# Reworking a minibinder against a helix-turn-helix regulator

The starting design was an 89-residue minibinder modeled against a helix-turn-helix transcriptional regulator from Mediterraneibacter. Its first strand paired with a strand of the target, its second lay along a target loop and the start of a helix, and its fifth reached the target's C-terminal tail. All structures and binding effects described here were computed, and none was tested experimentally.

Target sequence: MLEYKSTEQFLHDYRKYLNEKGITNAHVARKMNISPQQLQNIFKKKQLNIIDLKKLCNAIDLEFIIDIKARE

Starting binder: GSLSSSSSTWYRYRAGPIEGAEIFLDEKDGALIVVAEPKNAPRVLRELRREIAESAGTDDLELEVVSRRMVDGKPVLKVEVVPAPAAAQ

Predicted structure:
């Protein structure tokens, strides 16, 4: 299970997860329907929008879910 | 992905694209960061509220813009979800 706390931490954990599962960057790029260069650009971003996060998770068959805490 | 649960009230949100907006998670407090042109901001906020309400299964919520700033010439809105009165409006 991958948890988002920051973009930097998420990308670190994501790449570690790929390595542990033996999933290549080429596989991820293919699933996302983007070039390998576009994927590398995503990995270098300081901030990922929620669509990018969703697509990265879906590429490795993980569901991306946001739970928003209500302010009271 | 991740899933968390706590003793607080939580709204599930499926991240769908909203035209004219880019949405980020605030790293510090879990708020939403909405980047949109000023002309699009009211529609984007309405669509965002609707998407959260549909995902959570309730209309008893509102979005509150808790801060507004300009970054690289674009408005950046920090948005929190608050419970709304049960009244119809």
């Amino acid at each position: 299970m991958l948890e988002y706390k920051s973009t930097e931490q998420f990308l670190h954990d994501y790449r570690k997860y790929l390595n542990e599962k033996g999933i290549t960057n080429a596989h991820v790029a293919r699933k996302m329907n983007i070039s390998p260069q576009q994927l590398q650009n995503i990995f270098k971003k300081k901030q990922l929008n929620i669509i990018d996060l969703k697509k990265l998770c879906n590429a490795i068959d993980l569901e991306f879910i946001i739970d928003i805490k209500a302010r009271e | 992905g991740s899933l968390s649960s706590s003793s607080s009230t939580w709204y599930r949100y499926r991240a769908g694209p909203i035209e004219g907006a880019e949405i980020f998670l605030d790293e510090k407090d879990g708020a939403l960061i909405v980047v949109a042109e000023p002309k699009n901001a009211p529609r984007v906020l309405r669509e965002l509220r609707r998407e959260i309400a549909e995902s959570a299964g309730t209309d008893d919520l509102e979005l509150e813009v808790v801060s507004r700033r300009m970054v690289d010439g674009k408005p950046v809105l920090k948005v929190e979800v608050v419970p709304a009165p049960a009244a119809a409006q």

Each variant was built on the best design so far, the incumbent, and compared with it.

## The second strand and the flanking loops

The first variant was p.Ser8Pro/p.Arg12His/p.Phe24Gln. In the binder, Ser8 had hydrogen-bonded to target Lys69, Arg12 had formed a salt bridge with target Asp67, and Phe24 had covered target Gln47, Leu48 and Asn49. After these replacements, the binder was predicted to bind more loosely. No reliable pose emerged, so the loss could not be traced to any one site.

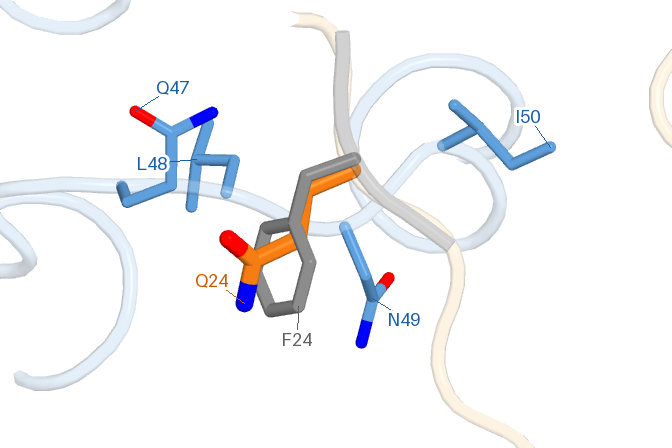
The site of p.Phe24Gln beside target Gln47, Leu48 and Asn49, with the old side chain in gray, the new one in orange and target residues in blue. Each close-up shows one of several predicted models, with close polar atoms joined by dashes; the description keeps to bonds found in a majority of the models.

In p.Pro17Leu/p.Glu22Thr/p.Phe24Glu, the binder gave up a proline resting on target Ile51, a glutamate hydrogen-bonded to target Asn49, and the Phe24 ring. The predicted consequence was greatly weakened binding. Again the complex could not be modeled with confidence. Both variants had made position 24 polar, which suggested a role for the ring without isolating it.

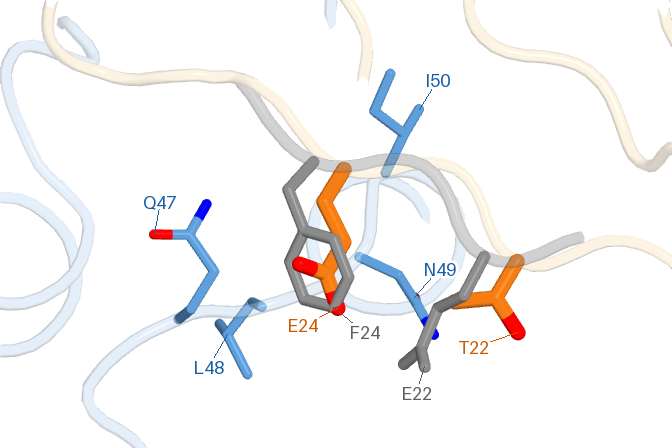
The sites of p.Phe24Glu and p.Glu22Thr along target Gln47 to Ile50.

The replacement p.Glu27Lys reversed the charge of a binder loop residue lying against target Ser6. Versus the incumbent, it was expected to bind about equally well, and it was not kept. The lysine only brushed target Lys5, suggesting that charge mattered little here.

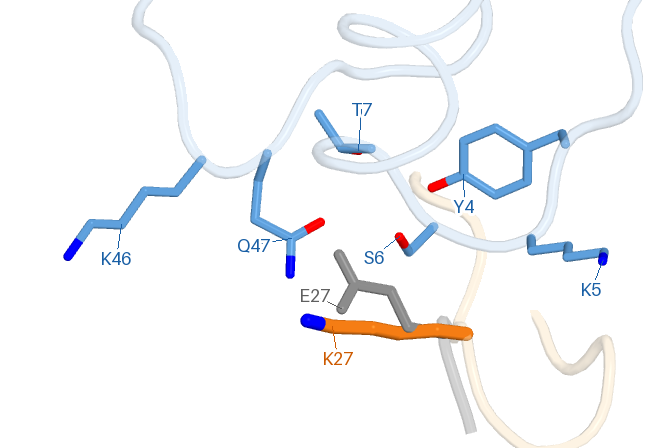
The replacement p.Glu27Lys near target Tyr4, Lys5 and Ser6.

The variant p.Leu3Trp/p.Gly16Phe/p.Pro83Gln changed the binder's periphery: Leu3 had no lasting contact, Gly16 grazed target Ile51, and Pro83 grazed target Arg71. As a result, predicted affinity held, and the incumbent stayed. Gln83 made a backbone hydrogen bond with target Arg71, but neither new aromatic ring found much target surface to bury.

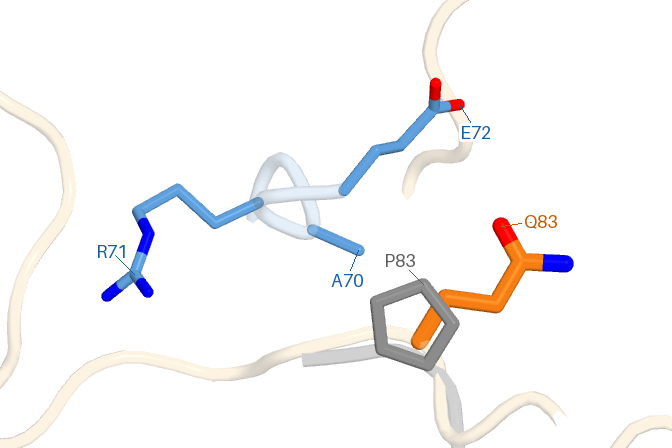
The replacement p.Pro83Gln beside target Ala70, Arg71 and Glu72.

## The surface around target Ile50 and the neighboring loops

Binder Ala15, the site of p.Ala15Pro, sat against target Ile50 and Phe64 and hydrogen-bonded through its backbone to target Lys54. After this replacement, the binder was predicted to bind tighter, and the variant became the incumbent. Proline kept those contacts and also reached target Ile66. Binder Arg14 settled onto target Ile65, although binder Pro17 and Leu32 lost their packing. The proline ring probably filled the hydrophobic patch better while stiffening the loop.

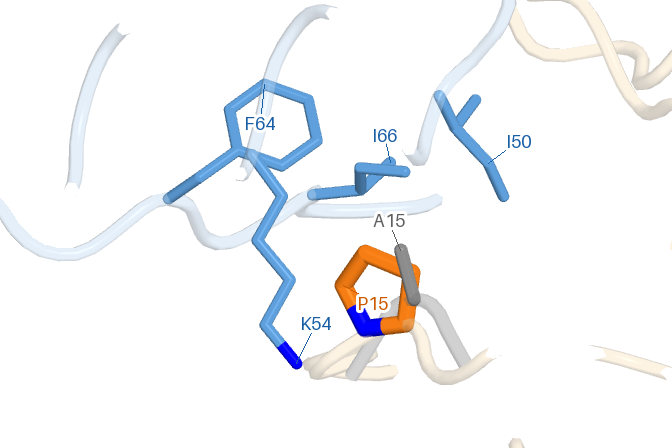
The replacement p.Ala15Pro among target Ile50, Lys54, Phe64 and Ile66.

Next came p.Ile23Met, at a binder residue that met target Ile50 with both its side chain and a backbone hydrogen bond. The modeled consequence was weakened binding, and it was dropped. Methionine kept both interactions, but binder Tyr13 lost contact with that same isoleucine. A flexible, unbranched side chain may have supported the strand and its neighbors less well.

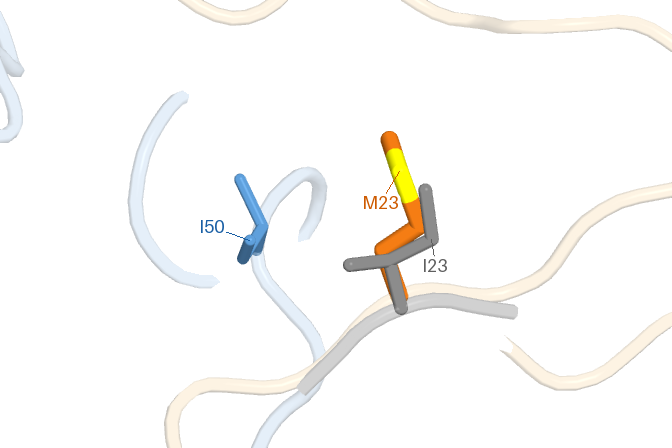
The replacement p.Ile23Met against target Ile50.

The variant p.Gly16Gln/p.Glu27Lys/p.Gly30Asp combined three binder sites. Gly16 had skimmed target Ile51 and Lys54, Glu27 had rested on target Ser6, and Gly30 had skimmed target Ile68. Versus the incumbent, it was predicted to bind far better, and all three replacements were carried forward. Gln16 hydrogen-bonded to target Lys54, Lys27 lay against target Lys5, and Asp30 against target Lys69, whose charge it could complement. Binder Pro17 also regained target Ile51. Since p.Glu27Lys alone had been neutral, the former glycine sites were plausible contributors, though neither was tested singly.

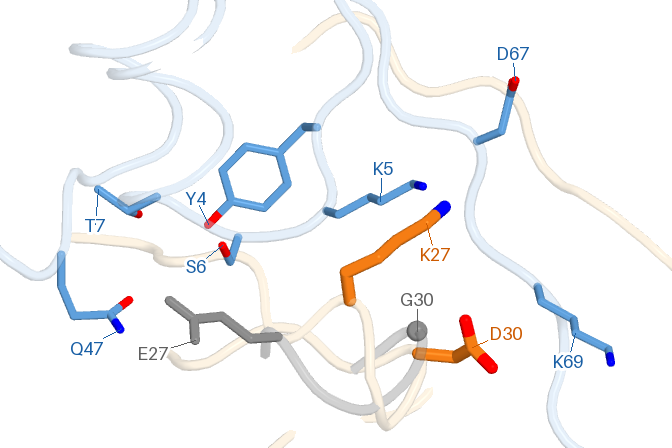
The replacements p.Glu27Lys and p.Gly30Asp, with target Lys5, Ser6, Asp67 and Lys69.

## The paired strands

The replacement p.Tyr11Leu removed a binder ring that lay on target Ala70, at a position whose backbone paired with target Ile68. As a result, computed affinity held, and the incumbent remained. Leucine kept the backbone bond while losing the side-chain contact, so the ring itself seemed dispensable.

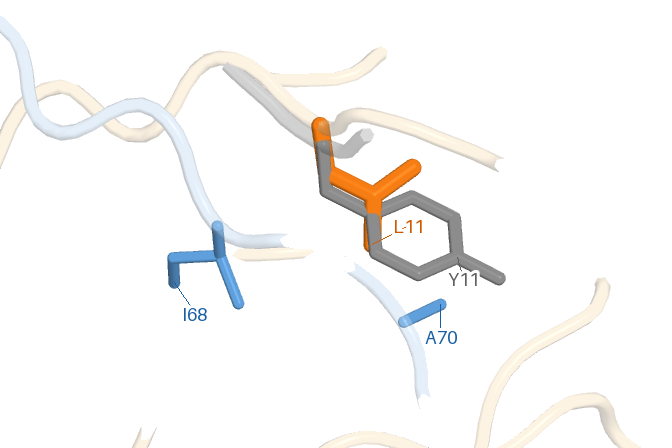
The replacement p.Tyr11Leu beside target Ile68 and Ala70.

In p.Arg12Ile/p.Asp30Arg/p.Val66Leu, binder Arg12 had touched target Ile65 and bridged to target Asp67, binder Asp30 had met target Lys69, and binder Val66 had grazed target Arg71. After these replacements, the binder was expected to bind more loosely. Ile12 made only glancing contacts, Arg30 stayed against the target lysine, and Leu66 had no stable partner. The lost salt bridge and the pairing of two positive charges were both possible causes.

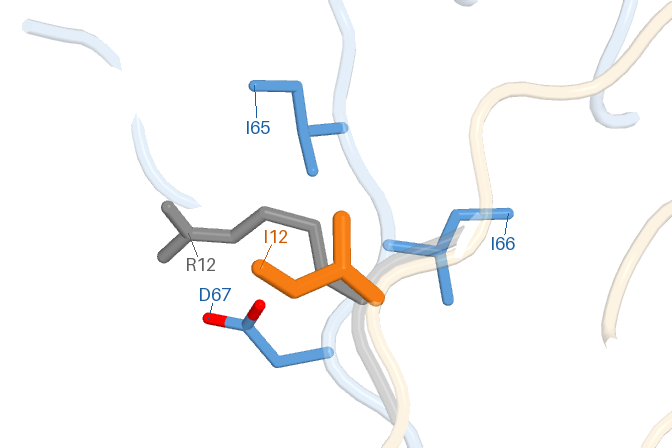
The replacement p.Arg12Ile opposite target Ile65, Ile66 and Asp67.

The variant p.Tyr11Asn/p.Tyr13Asp/p.Glu80Gly replaced both tyrosines of the binder's first strand and a glutamate salt-bridged to target Arg71. Tyr11 had paired with target Ile68, while Tyr13 had paired with target Ile66 and packed against target Ile50, Ile66 and Ile68. The predicted consequence was severely weakened binding. The binder shifted, both positions lost their strand pairing, and Gly80 scarcely reached the arginine. An aspartate was probably ill suited to a bed of isoleucines, though it was not tested alone.

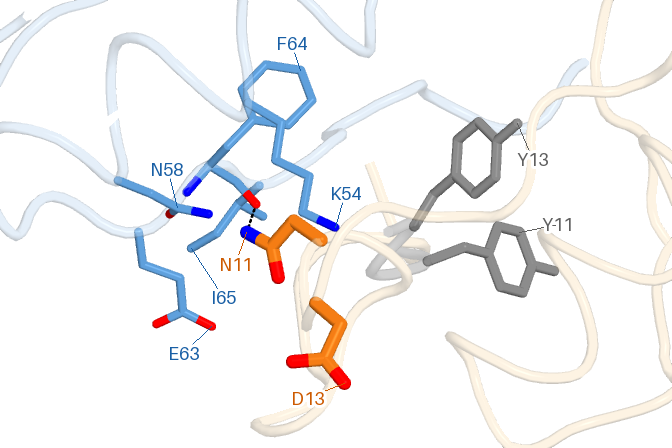
The replacements p.Tyr11Asn and p.Tyr13Asp near target Lys54, Glu63, Phe64 and Ile65, with the old binder overlaid on the new pose.

On the binder's second strand, p.Glu22Ser/p.Ile23Asn/p.Phe24Arg altered three consecutive residues that together engaged target Gln47 through Ile50. Versus the incumbent, it was predicted to bind far worse. No dependable pose was found, but the loss of two adjacent hydrophobic side chains offered a plausible explanation.

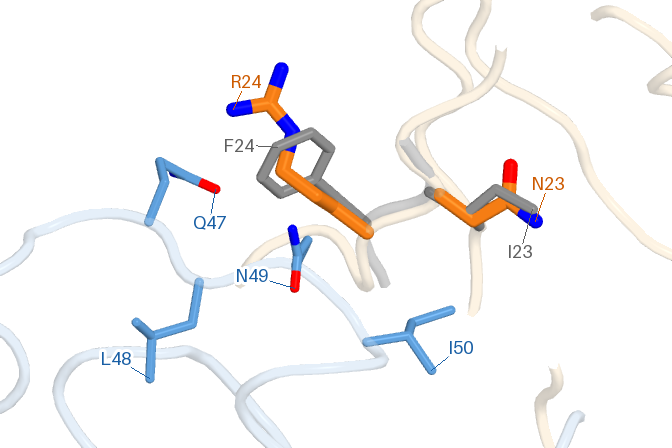
The sites of p.Phe24Arg and p.Ile23Asn along target Gln47 to Ile50.

The variant p.Arg12Lys/p.Tyr13Phe/p.Val82Gln changed the binder's partner for target Asp67, its ring among the target isoleucines, and a valine resting on target Arg71. As a result, modeled affinity held, and the variant was not adopted. Lys12 preserved the salt bridge, Phe13 retained backbone pairing and packing with target Ile66, and Gln82 only brushed the arginine. Keeping a positive charge and an aromatic ring appeared sufficient, despite some lost contacts.

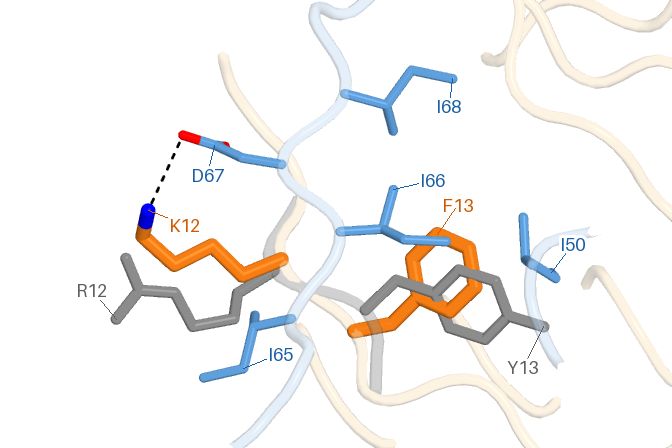
The replacements p.Tyr13Phe and p.Arg12Lys facing target Ile50 and Ile65 to Ile68.

With p.Tyr11Glu, an acid took the place of the binder ring over target Ala70. After this replacement, the binder was predicted to bind more loosely. The backbone bond to target Ile68 survived, but binder Thr9 lost its packing on target Ala70 and binder Arg12 its salt bridge. Because leucine had been tolerated, the likely problem was the added charge, which may have competed for Arg12 or repelled target Asp67.

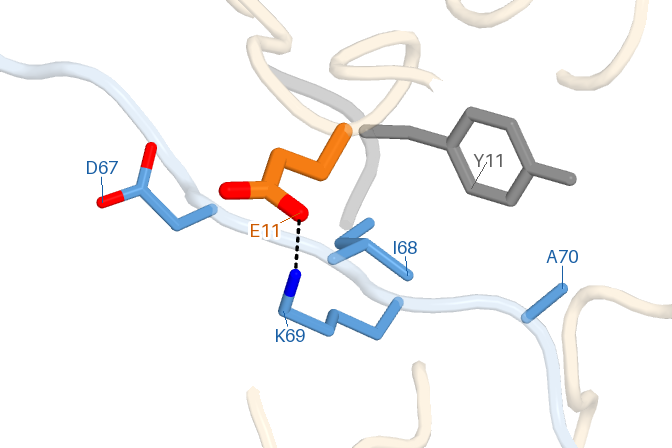
The replacement p.Tyr11Glu beside target Asp67 to Ala70.

## The hydrophobic patch and its rim

In p.Pro15Ile/p.Glu22Leu/p.Asp30Ile, three binder residues became aliphatic: Pro15 in the patch of target Ile50, Phe64 and Ile66, Glu22 at target Asn49, and Asp30 at target Lys69. The computed consequence was greatly weakened binding. Ile15 touched more of the target, adding Ile51 and Lys54, but Leu22 lost the hydrogen bond and Ile30 made only faint contact. Extra packing apparently could not offset the loss of polar partners, loop rigidity, or both.

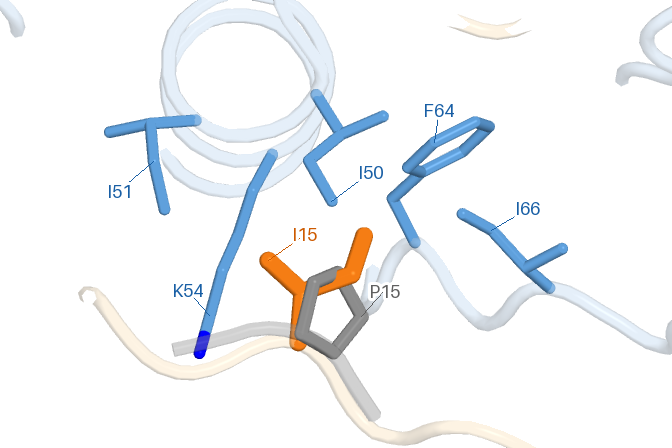
The replacement p.Pro15Ile among target Ile50, Ile51, Lys54, Phe64 and Ile66.

The variant p.Tyr11His/p.Leu25Arg/p.Glu80Leu replaced the binder's tyrosine at target Ala70, its leucine against target Tyr4 and Ile66, and a glutamate bridged to target Arg71. Versus the incumbent, it was expected to bind far worse. His11 kept its strand pairing, while Arg25 left target Tyr4 and hydrogen-bonded to the backbone of target Asp67. Both salt bridges to target Arg71, from binder positions 64 and 80, disappeared. That loss, and a charge placed on hydrophobic surface, may each have contributed.

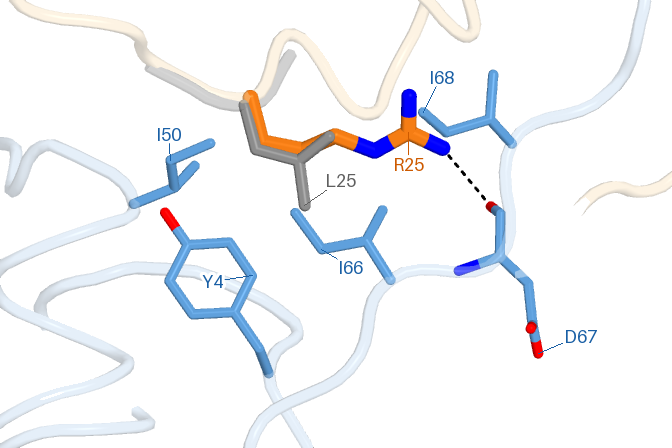
The replacement p.Leu25Arg near target Tyr4, Ile66 and Asp67.

In p.Pro15Ile/p.Ile23Met/p.Phe24Met, all three binder sites stayed hydrophobic. Pro15 and Ile23 had shared target Ile50, and Phe24 had spanned target Gln47 to Asn49. As a result of these replacements, predicted affinity fell sharply. Ile15 again broadened its contacts and Met23 kept its own, but Met24 missed target Leu48 and binder Arg14 left target Ile65. Shape seemed to matter beyond hydrophobicity, in line with the earlier cost of p.Ile23Met alone.

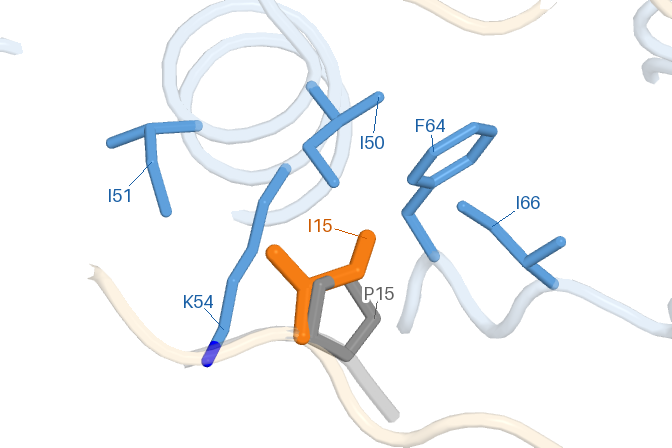
The replacement p.Pro15Ile, with target Ile50, Lys54, Phe64 and Ile66.

## The two ends of the target chain

The variant p.Lys27Glu/p.Arg50Asp/p.Pro83Lys involved binder Lys27 at target Lys5, binder Arg50 on a helix without lasting target contact, and binder Pro83, which now rested on target Ala70. After these replacements, the binder was predicted to bind more loosely. Glu27 returned to target Ser6, Asp50 remained out of contact, and Lys83 merely grazed the target's tail. These small changes did not clearly explain the loss.

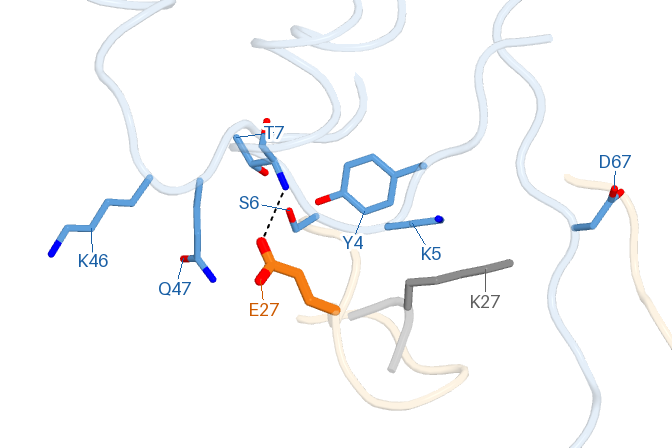
The replacement p.Lys27Glu near target Tyr4, Lys5 and Ser6.

On its own, p.Pro83Lys removed the binder proline from target Ala70. The predicted consequence was preserved binding, and the incumbent stayed. Lys83 formed a backbone hydrogen bond with target Arg71, as glutamine had. This tolerance suggested that the previous loss arose from the other two replacements or from the combination.

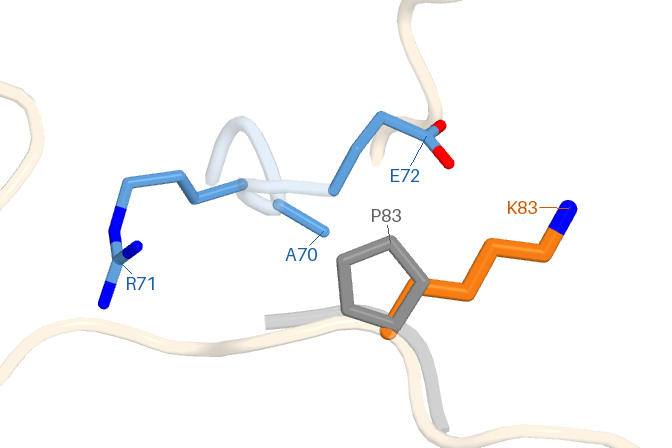
The replacement p.Pro83Lys beside target Ala70, Arg71 and Glu72.

The replacement p.Val81Leu lengthened a binder side chain that pressed on target Ile68, at a position whose backbone bonded to target Arg71. Versus the incumbent, it was predicted to bind far worse. The model gave no trustworthy pose, so the cause was uncertain, but leucine may have been too large for a space that fitted the compact, strand-favoring valine.

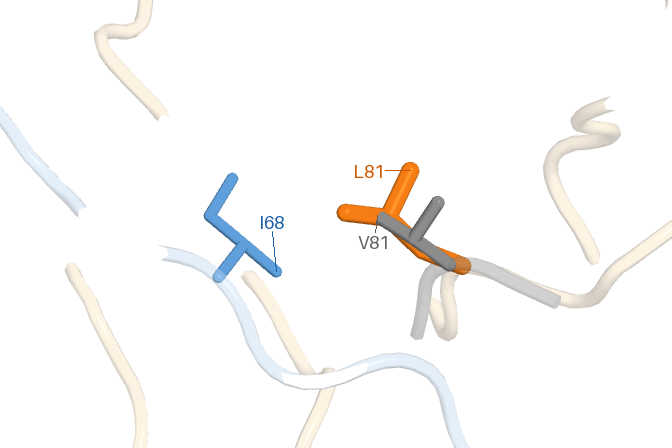
The replacement p.Val81Leu beside target Ile68, with the variant overlaid on the earlier design's pose.

## The interface as a whole

The best design was p.Ala15Pro/p.Gly16Gln/p.Glu27Lys/p.Gly30Asp. It had a confidently modeled interface and was predicted to bind far better than the starting design.

Final binder: GSLSSSSSTWYRYRPQPIEGAEIFLDKKDDALIVVAEPKNAPRVLRELRREIAESAGTDDLELEVVSRRMVDGKPVLKVEVVPAPAAAQ

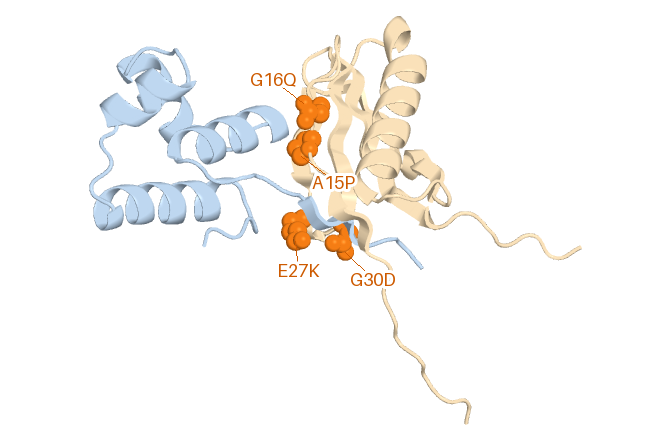
The final complex, with the target in pale blue, the binder in pale orange and the side chains that differ from the start as orange spheres.

The predictions favored a binder that paired its backbone with target Ile66, Ile68 and Ala70 and covered the hydrophobic surface around target Ile50 with well-fitted side chains. Single replacements supported proline at binder position 15, isoleucine at 23, valine at 81, and tyrosine or leucine at 11. Combined replacements pointed, less directly, to aromatic rings at 13 and 24 and leucine at 25.

Around that core, the models favored polar partners: a positive residue at binder position 12 for target Asp67, glutamine at 16 for target Lys54, glutamate at 22 for target Asn49, aspartate at 30 for target Lys69, and glutamates at 64 and 80 for target Arg71. Binder positions 27 and 83 tolerated single changes. The predictions argued against an acid at 11, charges on the hydrophobic surface, removal of salt bridges, and longer side chains at 23 and 81, even when the chemistry looked conservative.